# Nanobody designs against a Marivivens SCP2 sterol-binding domain-containing protein

Target, the SCP2 sterol-binding domain-containing protein from Marivivens: MTFEDNVAIIRKGTERASLSDTLKFDCGDDGCIVLGPEGVATADAPADCTIRISTDNLSKLLHGKLNPMTGVMMGKLKVSGNPAVAMKLGQLISQSL

Starting nanobody, numbered sequentially along the chain: EVQLVESGGGLVQPGGSLRLSCAASDYKGRIEILGWYRQAPGKGREFVAAIDRSREPDYADSVKGRFTISRDNSKNTVYLQMNSLRAEDTAVYYCAAATKSRPFIKYWGQGTQVTVSS

Co-folded model of the target and the binder:
């Protein structure tokens, strides 16, 4: 799965959501995905919560092949900012897939 | 607040073995993930191994085949069996935990020193 494939999954997963907070997936050199009230963007912008994660691990997360708790414990993802934002938006994305 | 107490560190010769233990207490809710990190002098903390409640383990590549993580869910205790120890395994080993109620927060123990030297 590519960075662009992950963007498409997130856009589909949030297209009908009413968002008041911002969540960023920081995929390093591949780029950033920011979702919030203005929709989904691929620019590196400030967000209420940031998840540092590789493109491959983000794909696994979105397809239910990476347990977020195991991922945090293994260092495959790092959550900074307000973690409640990640839980709320992650549930919305997961429910749409 | 989760309290984690490590034990079993010490001095061992290269090729030797040690078994670390970590007991969890003073937690609210269920401990879902238990694991180990290590920190060598002048370096950041490095993931070593983790194990979930179903006893599914995960290892850093540097320790696969030499280290075995296990847990006793009735005692909320995690173990790290370290075999074929090398000088590069010298570090402070930290127990880590994540709970169901705060799944993105890692709780840390105080650490136990492991020294591999002739």
């Amino acid at each position: 799965m590519t960075f662009e494939d992950n963007v498409a999954i997130i856009r589909k997963g949030t297209e009908r959501a009413s968002l008041s907070d911002t969540l960023k997936f920081d995929c390093g050199d591949d780029g950033c995905i920011v979702l919030g009230p203005e929709g989904v963007a691929t620019a590196d912008a400030p967000a209420d919560c940031t998840i540092r994660i590789s493109t491959d691990n983000l794909s696994k997360l979105l397809h239910g092949k990476l347990n977020p708790m195991t991922g945090v414990m293994m260092g495959k993802l790092k959550v900074s900012g307000n973690p409640a934002v990640a839980m709320k938006l992650g549930q919305l994305i997961s429910q749409s897939l | 607040e989760v309290q984690l107490v490590e034990s079993g560190g010490g001095l061992v010769q290269p090729g030797g073995s040690l078994r670390l233990s970590c007991a969890a207490s003073d937690y609210k809710g269920r401990i879902e993930i238990l694991g180990w990190y290590r920190q060598a002098p002048g370096k950041g903390r490095e993931f070593v191994a983790a194990i979930d409640r179903s006893r599914e383990p995960d290892y850093a590549d540097s320790v696969k085949g030499r280290f075995t993580i296990s847990r006793d869910n009735s005692k909320n205790t995690v173990y790290l069996q370290m075999n074929s120890l090398r000088a590069e395994d010298t570090a402070v080993y930290y127990c880590a935990a994540a709970t169901k109620s705060r799944p993105f927060i890692k709780y840390w123990g105080q650490g136990t020193q492991v020294t591999v030297s002739s």

All structures and outcomes here were computed, and no affinity was measured.

## Trial 1: I33F/A98F/P103V

The binder's Ile33 (CDR1) rested against target Met69 and Met73, Ala98 (CDR3) grazed the same pair, and Pro103 (CDR3) met target Met69 and Met87. Next to the starting design, the I33F/A98F/P103V variant was predicted to bind worse. It could not be placed reliably on the target. The added rings may have crowded the methionines, but the edits could not be judged separately.

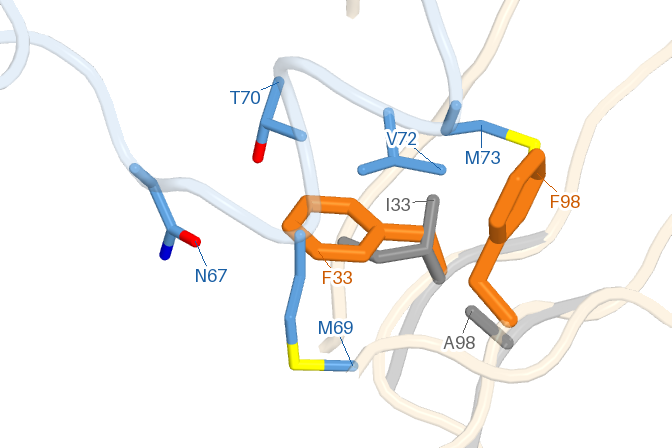
I33F and A98F, laid onto the earlier pose near target Met69 and Met73, with old side chains gray, new ones orange and target residues blue. Only one of the repeated predictions is pictured each time, with dashes for its possible hydrogen bonds; the description keeps to bonds found in a majority of the models.

## Trial 2: A97G

The binder's Ala97, in CDR3, only brushed target Met73. The A97G variant was dropped, with weaker predicted binding. No dependable pose emerged. So small a contact hardly explained the loss, though glycine may have loosened the base of the loop.

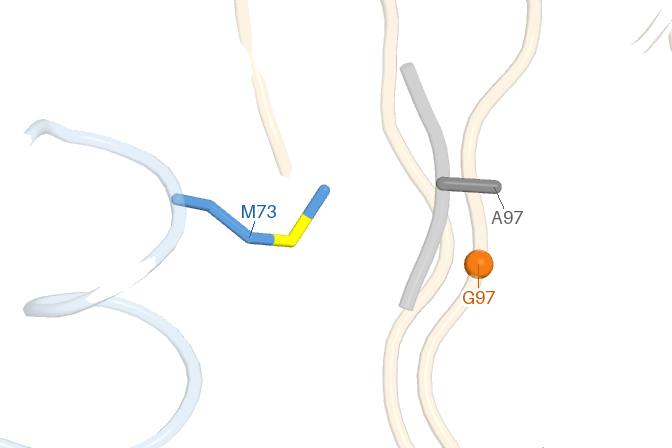
A97G beside target Met73.

## Trial 3: I33A

This edit shortened the binder's Ile33, which lay against target Met69 and Met73. In our computational screen, I33A was predicted to weaken binding. The complex became uncertain, probably because alanine was too small to cover the nonpolar methionine side chains.

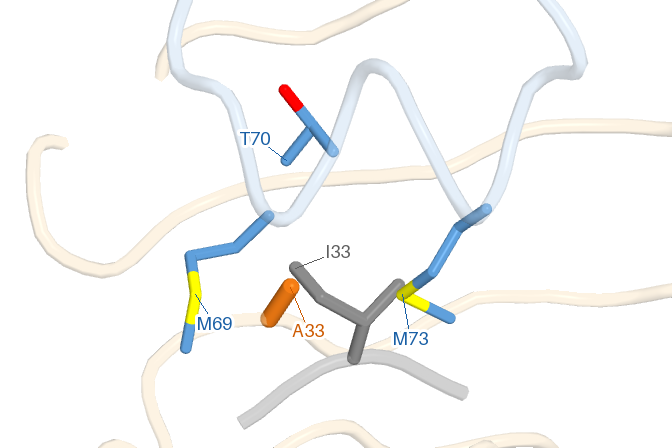
I33A with target Met69, Thr70 and Met73.

## Trial 4: I33L/K100V/K106P

Binder Ile33 contacted target Met69 and Met73. In CDR3, Lys100 had no lasting contact, while Lys106 leaned on target Met73 and hydrogen-bonded to the backbone of target Val72. Against the starting design, the I33L/K100V/K106P variant was expected to bind worse. Its position was unresolved. Proline cannot donate a hydrogen bond and restricts the backbone, making K106P a plausible but unproven cause.

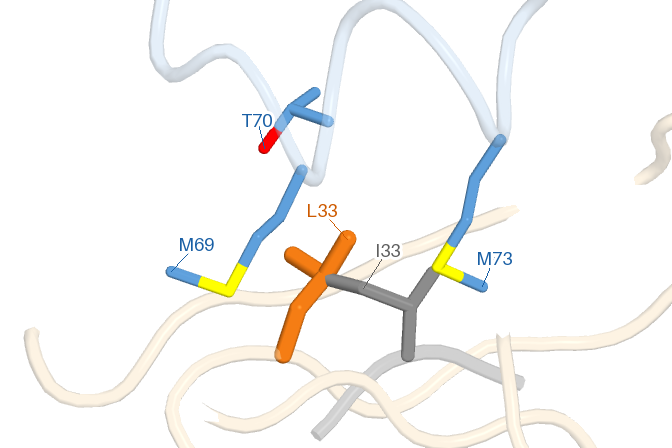
I33L with target Met69, Thr70 and Met73.

## Trial 5: D58Y

The binder's Asp58, in CDR2, sat against target Met74. The D58Y variant was kept as the best design so far, with far stronger predicted binding. Tyr58 retained that contact and reached target Thr70, while the binder's framework Tyr37 gained a hydrogen bond to the backbone of target Gly75. An aromatic ring probably suited methionine's flexible, sulfur-containing side chain much better than a charged carboxylate had.

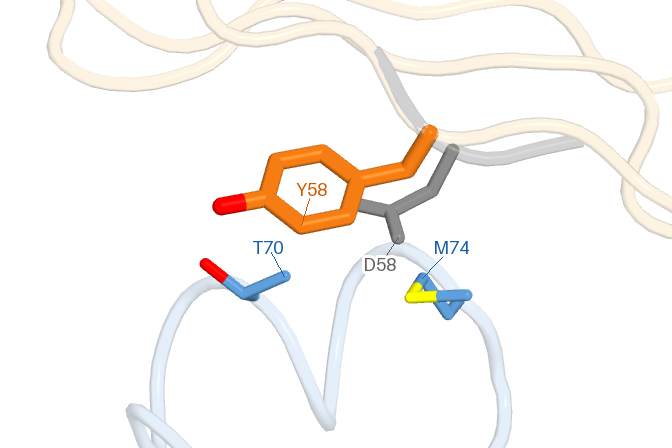
D58Y with target Thr70 and Met74.

## Trial 6: A98L

Binder Ala98 made only glancing contact with target Met69 and Met73. In our screen, A98L was predicted to strengthen binding, and it joined D58Y in the best design so far. Leu98 nestled against both methionines and target Val72. It likely filled a hydrophobic gap that alanine had left open.

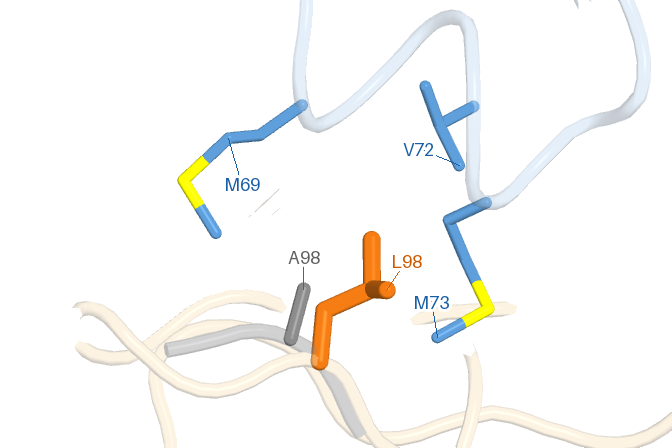
A98L with target Met69, Val72 and Met73.

## Trial 7: I33M/L98F/F104L

Binder Ile33 now touched target Met69, Thr70 and Met73, and Leu98 touched target Met69, Val72 and Met73. Phe104, in the binder's CDR3, covered target Val72, Val79, Pro83 and Met87. Next to the best design so far, the I33M/L98F/F104L variant was predicted to bind far worse. No credible complex was found. All the replacements were hydrophobic, which suggested that shape mattered as well as nonpolar character.

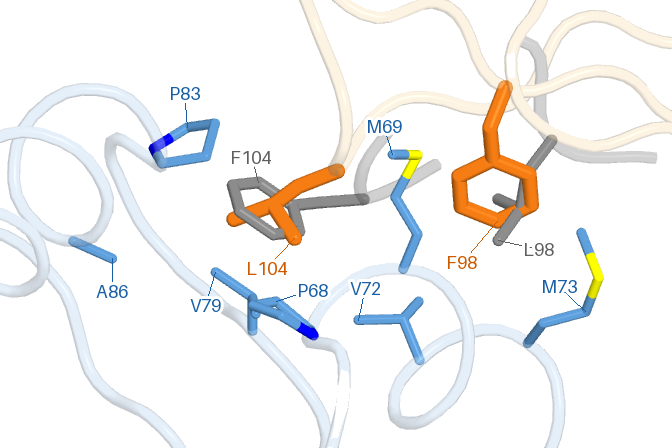
F104L and L98F among target Met69, Val72, Met73, Val79 and Pro83.

## Trial 8: I33V/A50S/Y58R

Binder Ile33 met target Met69, Thr70 and Met73, Ala50 (CDR2) skimmed target Met73, and Tyr58 lay on target Thr70 and Met74. The I33V/A50S/Y58R variant was discarded, with far weaker predicted binding. The nanobody adopted a different pose. Val33 kept only target Met73, Ser50 contacted that methionine and hydrogen-bonded to its backbone, and Arg58 met target Met74 and Gly75. The new bond apparently could not offset the lost packing.

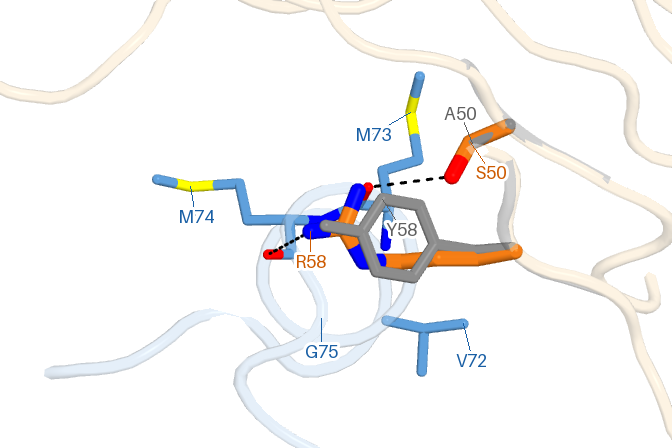
Y58R and A50S near target Met73, Met74 and Gly75, with the old binder laid onto the new pose.

## Trial 9: K106G

Binder Lys106 hydrogen-bonded to the backbone of target Val72 and rested on target Met73. Computationally, K106G was predicted to weaken binding greatly. The variant had no well-defined placement. Removing the side chain probably cost both packing and the polar anchor, and may have made CDR3 too mobile.

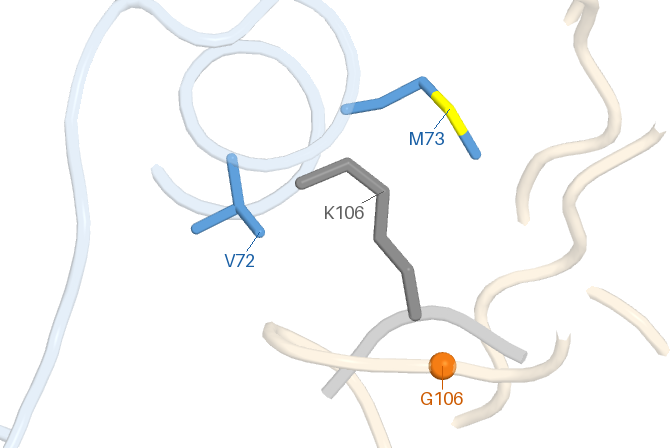
K106G, laid onto the earlier pose beside target Val72 and Met73.

## Trial 10: P103T

The binder's Pro103 at this stage contacted only target Met69. Compared with the best design so far, the P103T variant was expected to bind far worse. Thr103 still touched that methionine, and binder Phe104 even gained target Ala86, so the contacts did not explain the result. Threonine's branching close to the backbone may have suited the loop poorly.

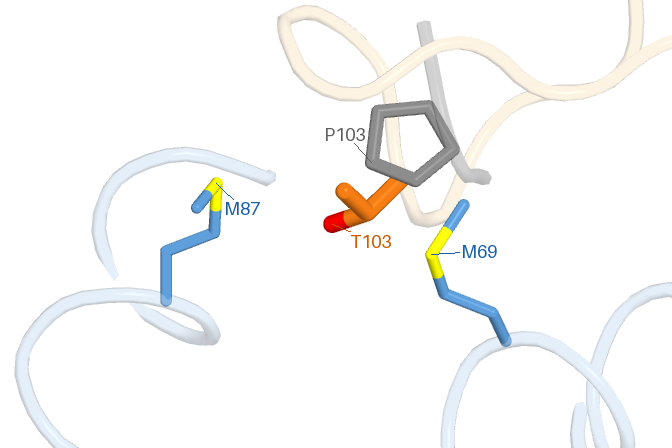
P103T with target Met69 and Met87.

## Trial 11: P103W

Here tryptophan replaced binder Pro103, the neighbor of target Met69. The P103W variant brought no clear gain or loss in predicted binding and was not carried forward. Trp103 spread across target Pro68, Met69, Val72, Val79 and Gly90 and hydrogen-bonded to the backbone of target Ala86, which binder Phe104 also reached. The contacts did not reveal why this wider footprint gave no benefit.

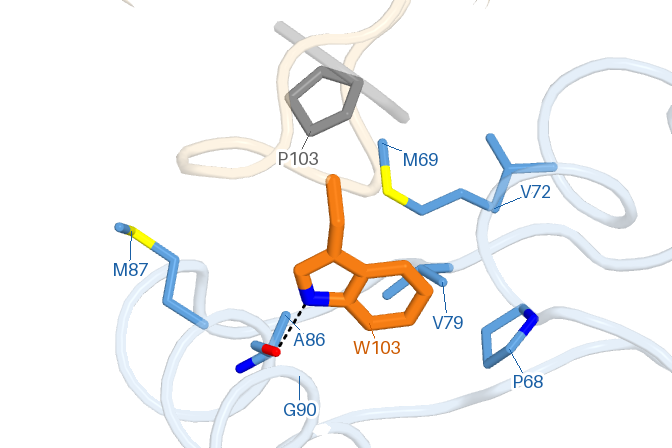
P103W among target Pro68, Met69, Val72, Val79, Ala86 and Gly90.

## Trial 12: E32G/I33E/T99D

In the binder's CDR1, Glu32 lay against target Met69, and Ile33 against target Met69, Thr70 and Met73. Thr99, in CDR3, grazed target Met69. In our screen, E32G/I33E/T99D was predicted to weaken binding sharply. The docking arrangement became unclear. Burying new carboxylates against methionines would be costly, although the loss of the Glu32 side chain could also have contributed.

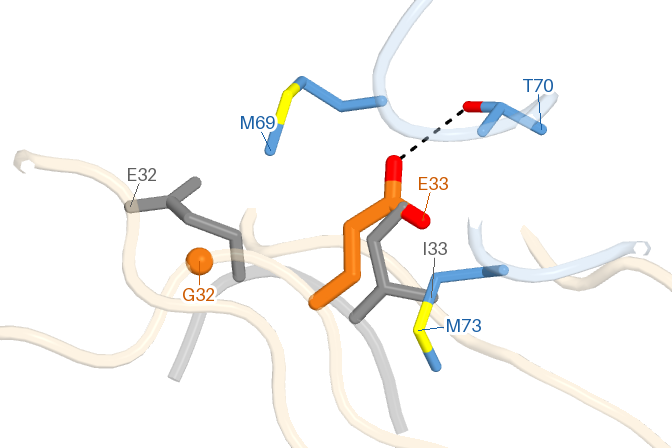
I33E and E32G with target Met69, Thr70 and Met73.

## Trial 13: L98W

Binder Leu98 sat among target Met69, Val72 and Met73. Next to the best design so far, the L98W variant was predicted to bind far worse. No trustworthy pose remained. The rigid indole was probably too large for the space that leucine had filled.

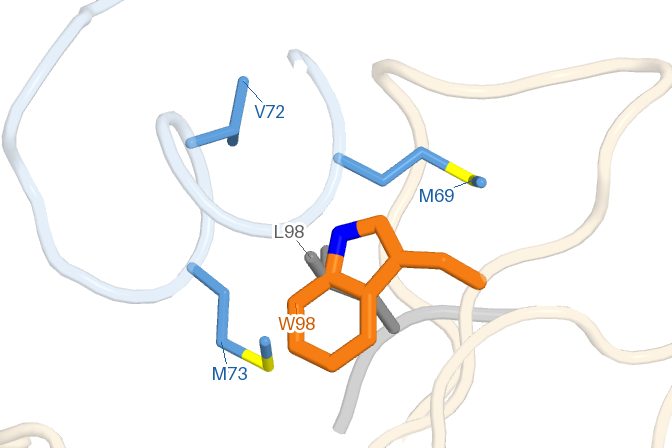
L98W with target Met69, Val72 and Met73.

## Trial 14: L98Y

Tyrosine replaced the same binder leucine, between target Met69, Val72 and Met73. The L98Y variant was dropped, with much weaker predicted binding. It too lacked a settled position. Together with tryptophan and the earlier combinations containing Phe98, this suggested a site with room for leucine but not for an aromatic ring.

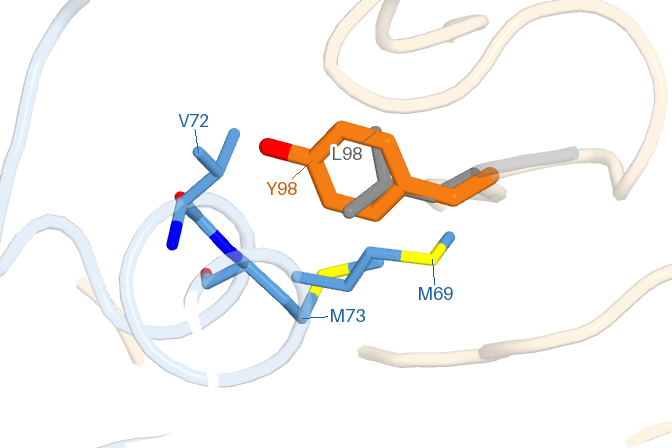
L98Y, laid onto the earlier pose beside target Met69, Val72 and Met73.

## Trial 15: G35L

The binder's Gly35, in CDR1, was just within reach of target Met73. In the computational screen, G35L was predicted to weaken binding severely. The complex could not be modelled with confidence. Glycine probably left room for the methionine, which a leucine would have obstructed.

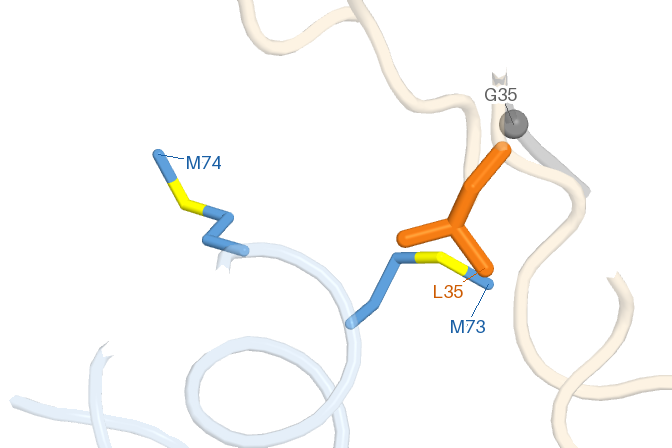
G35L, laid onto the earlier pose near target Met73 and Met74.

## Trial 16: P103K

This edit put a charged residue in place of binder Pro103, beside target Met69. Against the best design so far, the P103K variant was expected to bind about equally well, and it was not adopted. Lys103 preserved the contact, perhaps through its aliphatic stem with the charge left in solvent. Proline's rigidity therefore seemed dispensable.

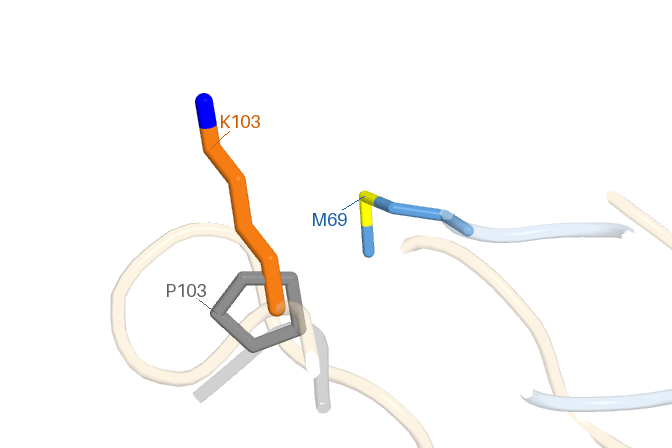
P103K beside target Met69.

## Trial 17: Y58E/A96L/F104L

Binder Tyr58 touched target Thr70 and Met74, Ala96 (CDR3) touched target Met73, and Phe104 touched target Val72, Val79, Pro83 and Met87. The Y58E/A96L/F104L variant was set aside, with far weaker predicted binding. Its pose was indeterminate. An acid restored at 58, crowding at 96 or the missing ring at 104 could each have been responsible.

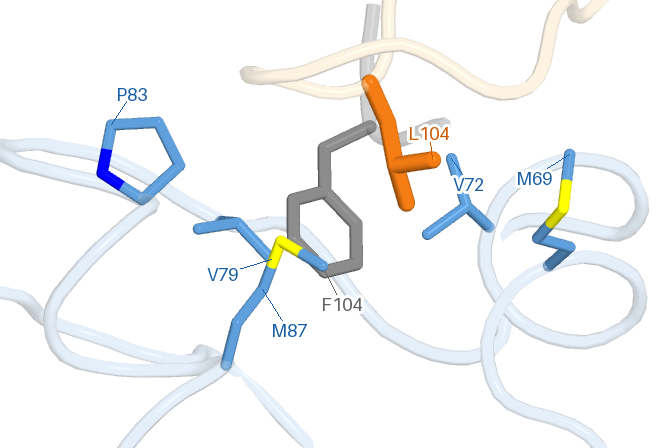
F104L, laid onto the earlier pose near target Val72, Val79, Pro83 and Met87.

## Trial 18: A96L/T99S/F104A

Binder Ala96 abutted target Met73, Thr99 brushed target Met69, and Phe104 spanned target Val72, Val79, Pro83 and Met87. In our screen, A96L/T99S/F104A was predicted to weaken binding greatly. No convincing placement resulted. Alanine at 104 would have left a hydrophobic patch uncovered, but A96L, shared with the previous trial, was also a possible cause.

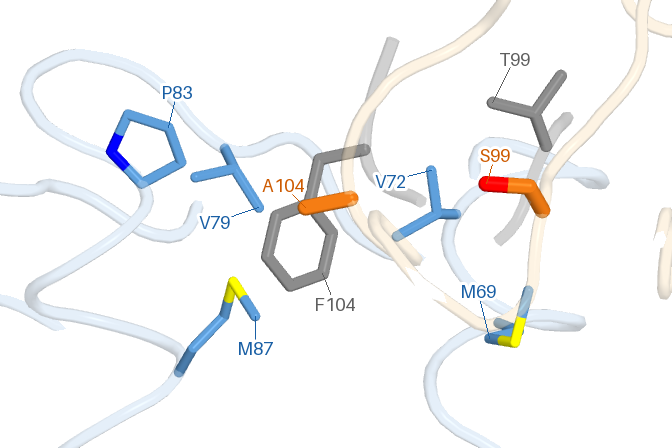
F104A and T99S with target Met69, Val72, Val79, Pro83 and Met87.

## Trial 19: L34F/S54G/F104Y

Binder Leu34 (CDR1) lightly touched target Met73, Ser54 (CDR2) had no persistent contact, and Phe104 lay on target Val72, Val79, Pro83 and Met87. Next to the best design so far, the L34F/S54G/F104Y variant was predicted to bind better, and all three edits were kept.

Phe34 remained marginal to the interface, and Gly54 stayed clear of the target. Tyr104 held target Val72, Val79 and Met87, gave up Pro83, and added Pro68 and Ala86. Binder Ile105 now met target Val79 and Pro83, and binder Pro103 regained target Met87. CDR3 seemed to have settled more broadly onto this patch, though no trial isolated the edit responsible.

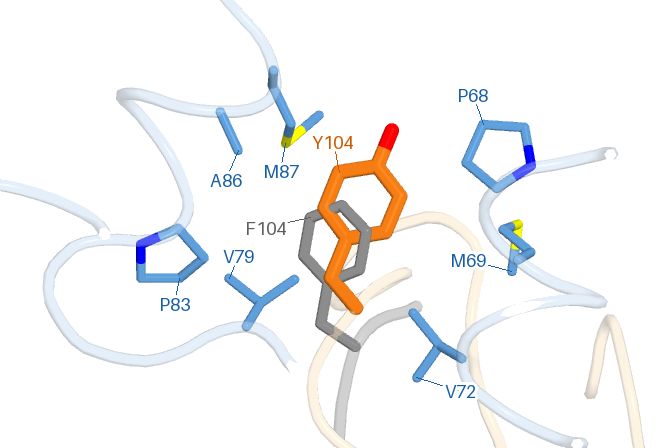
F104Y among target Pro68, Val72, Val79, Pro83, Ala86 and Met87.

## The final design

The best design overall combined L34F/S54G/D58Y/A98L/F104Y. It was predicted to bind far better than the starting nanobody, with moderate confidence in the modelled interface.

Final sequence: EVQLVESGGGLVQPGGSLRLSCAASDYKGRIEIFGWYRQAPGKGREFVAAIDRGREPYYADSVKGRFTISRDNSKNTVYLQMNSLRAEDTAVYYCAALTKSRPYIKYWGQGTQVTVSS

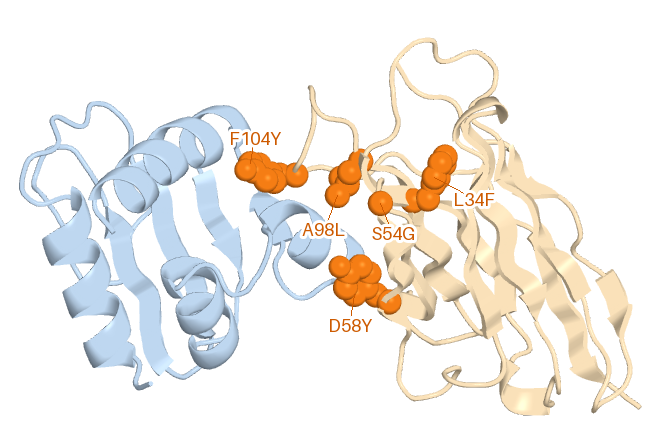
The whole final complex, with the target pale blue, the binder pale orange and side chains that differ from the start as orange spheres.

## What the target wants from a binder

The predictions favored closely fitted, nonpolar coverage of the target's helical Met69, Val72, Met73 and Met74, extending to Val79 on a strand and to Pro83, Ala86 and Met87. Target Met73 was central, surrounded by binder Ile33, Tyr37, Phe47, Ala96, Leu98 and Lys106. Hydrogen bonds went to the target's backbone, from binder Tyr37 to Met73 and Gly75 and from binder Lys106 to Val72.

On the binder, the clearest computed gains came from tyrosine at 58, over target Thr70 and Met74, and medium-sized, aliphatic leucine at 98. The models also favored keeping Ile33, Gly35, Ala97 and Lys106. An aromatic ring at 104 and a small residue at 96 appeared preferable, although those positions were only changed in combinations. Position 103 accepted proline, tryptophan or lysine, but not threonine.

The predictions argued against aromatic rings at 98, bulk at 35, and trimming the side chains at 33, 97 or 106. Less directly, they discouraged placing charges against the methionines at binder positions 33 and 58. They rewarded side chains sized to the available space, and extra contacts alone did not ensure a gain.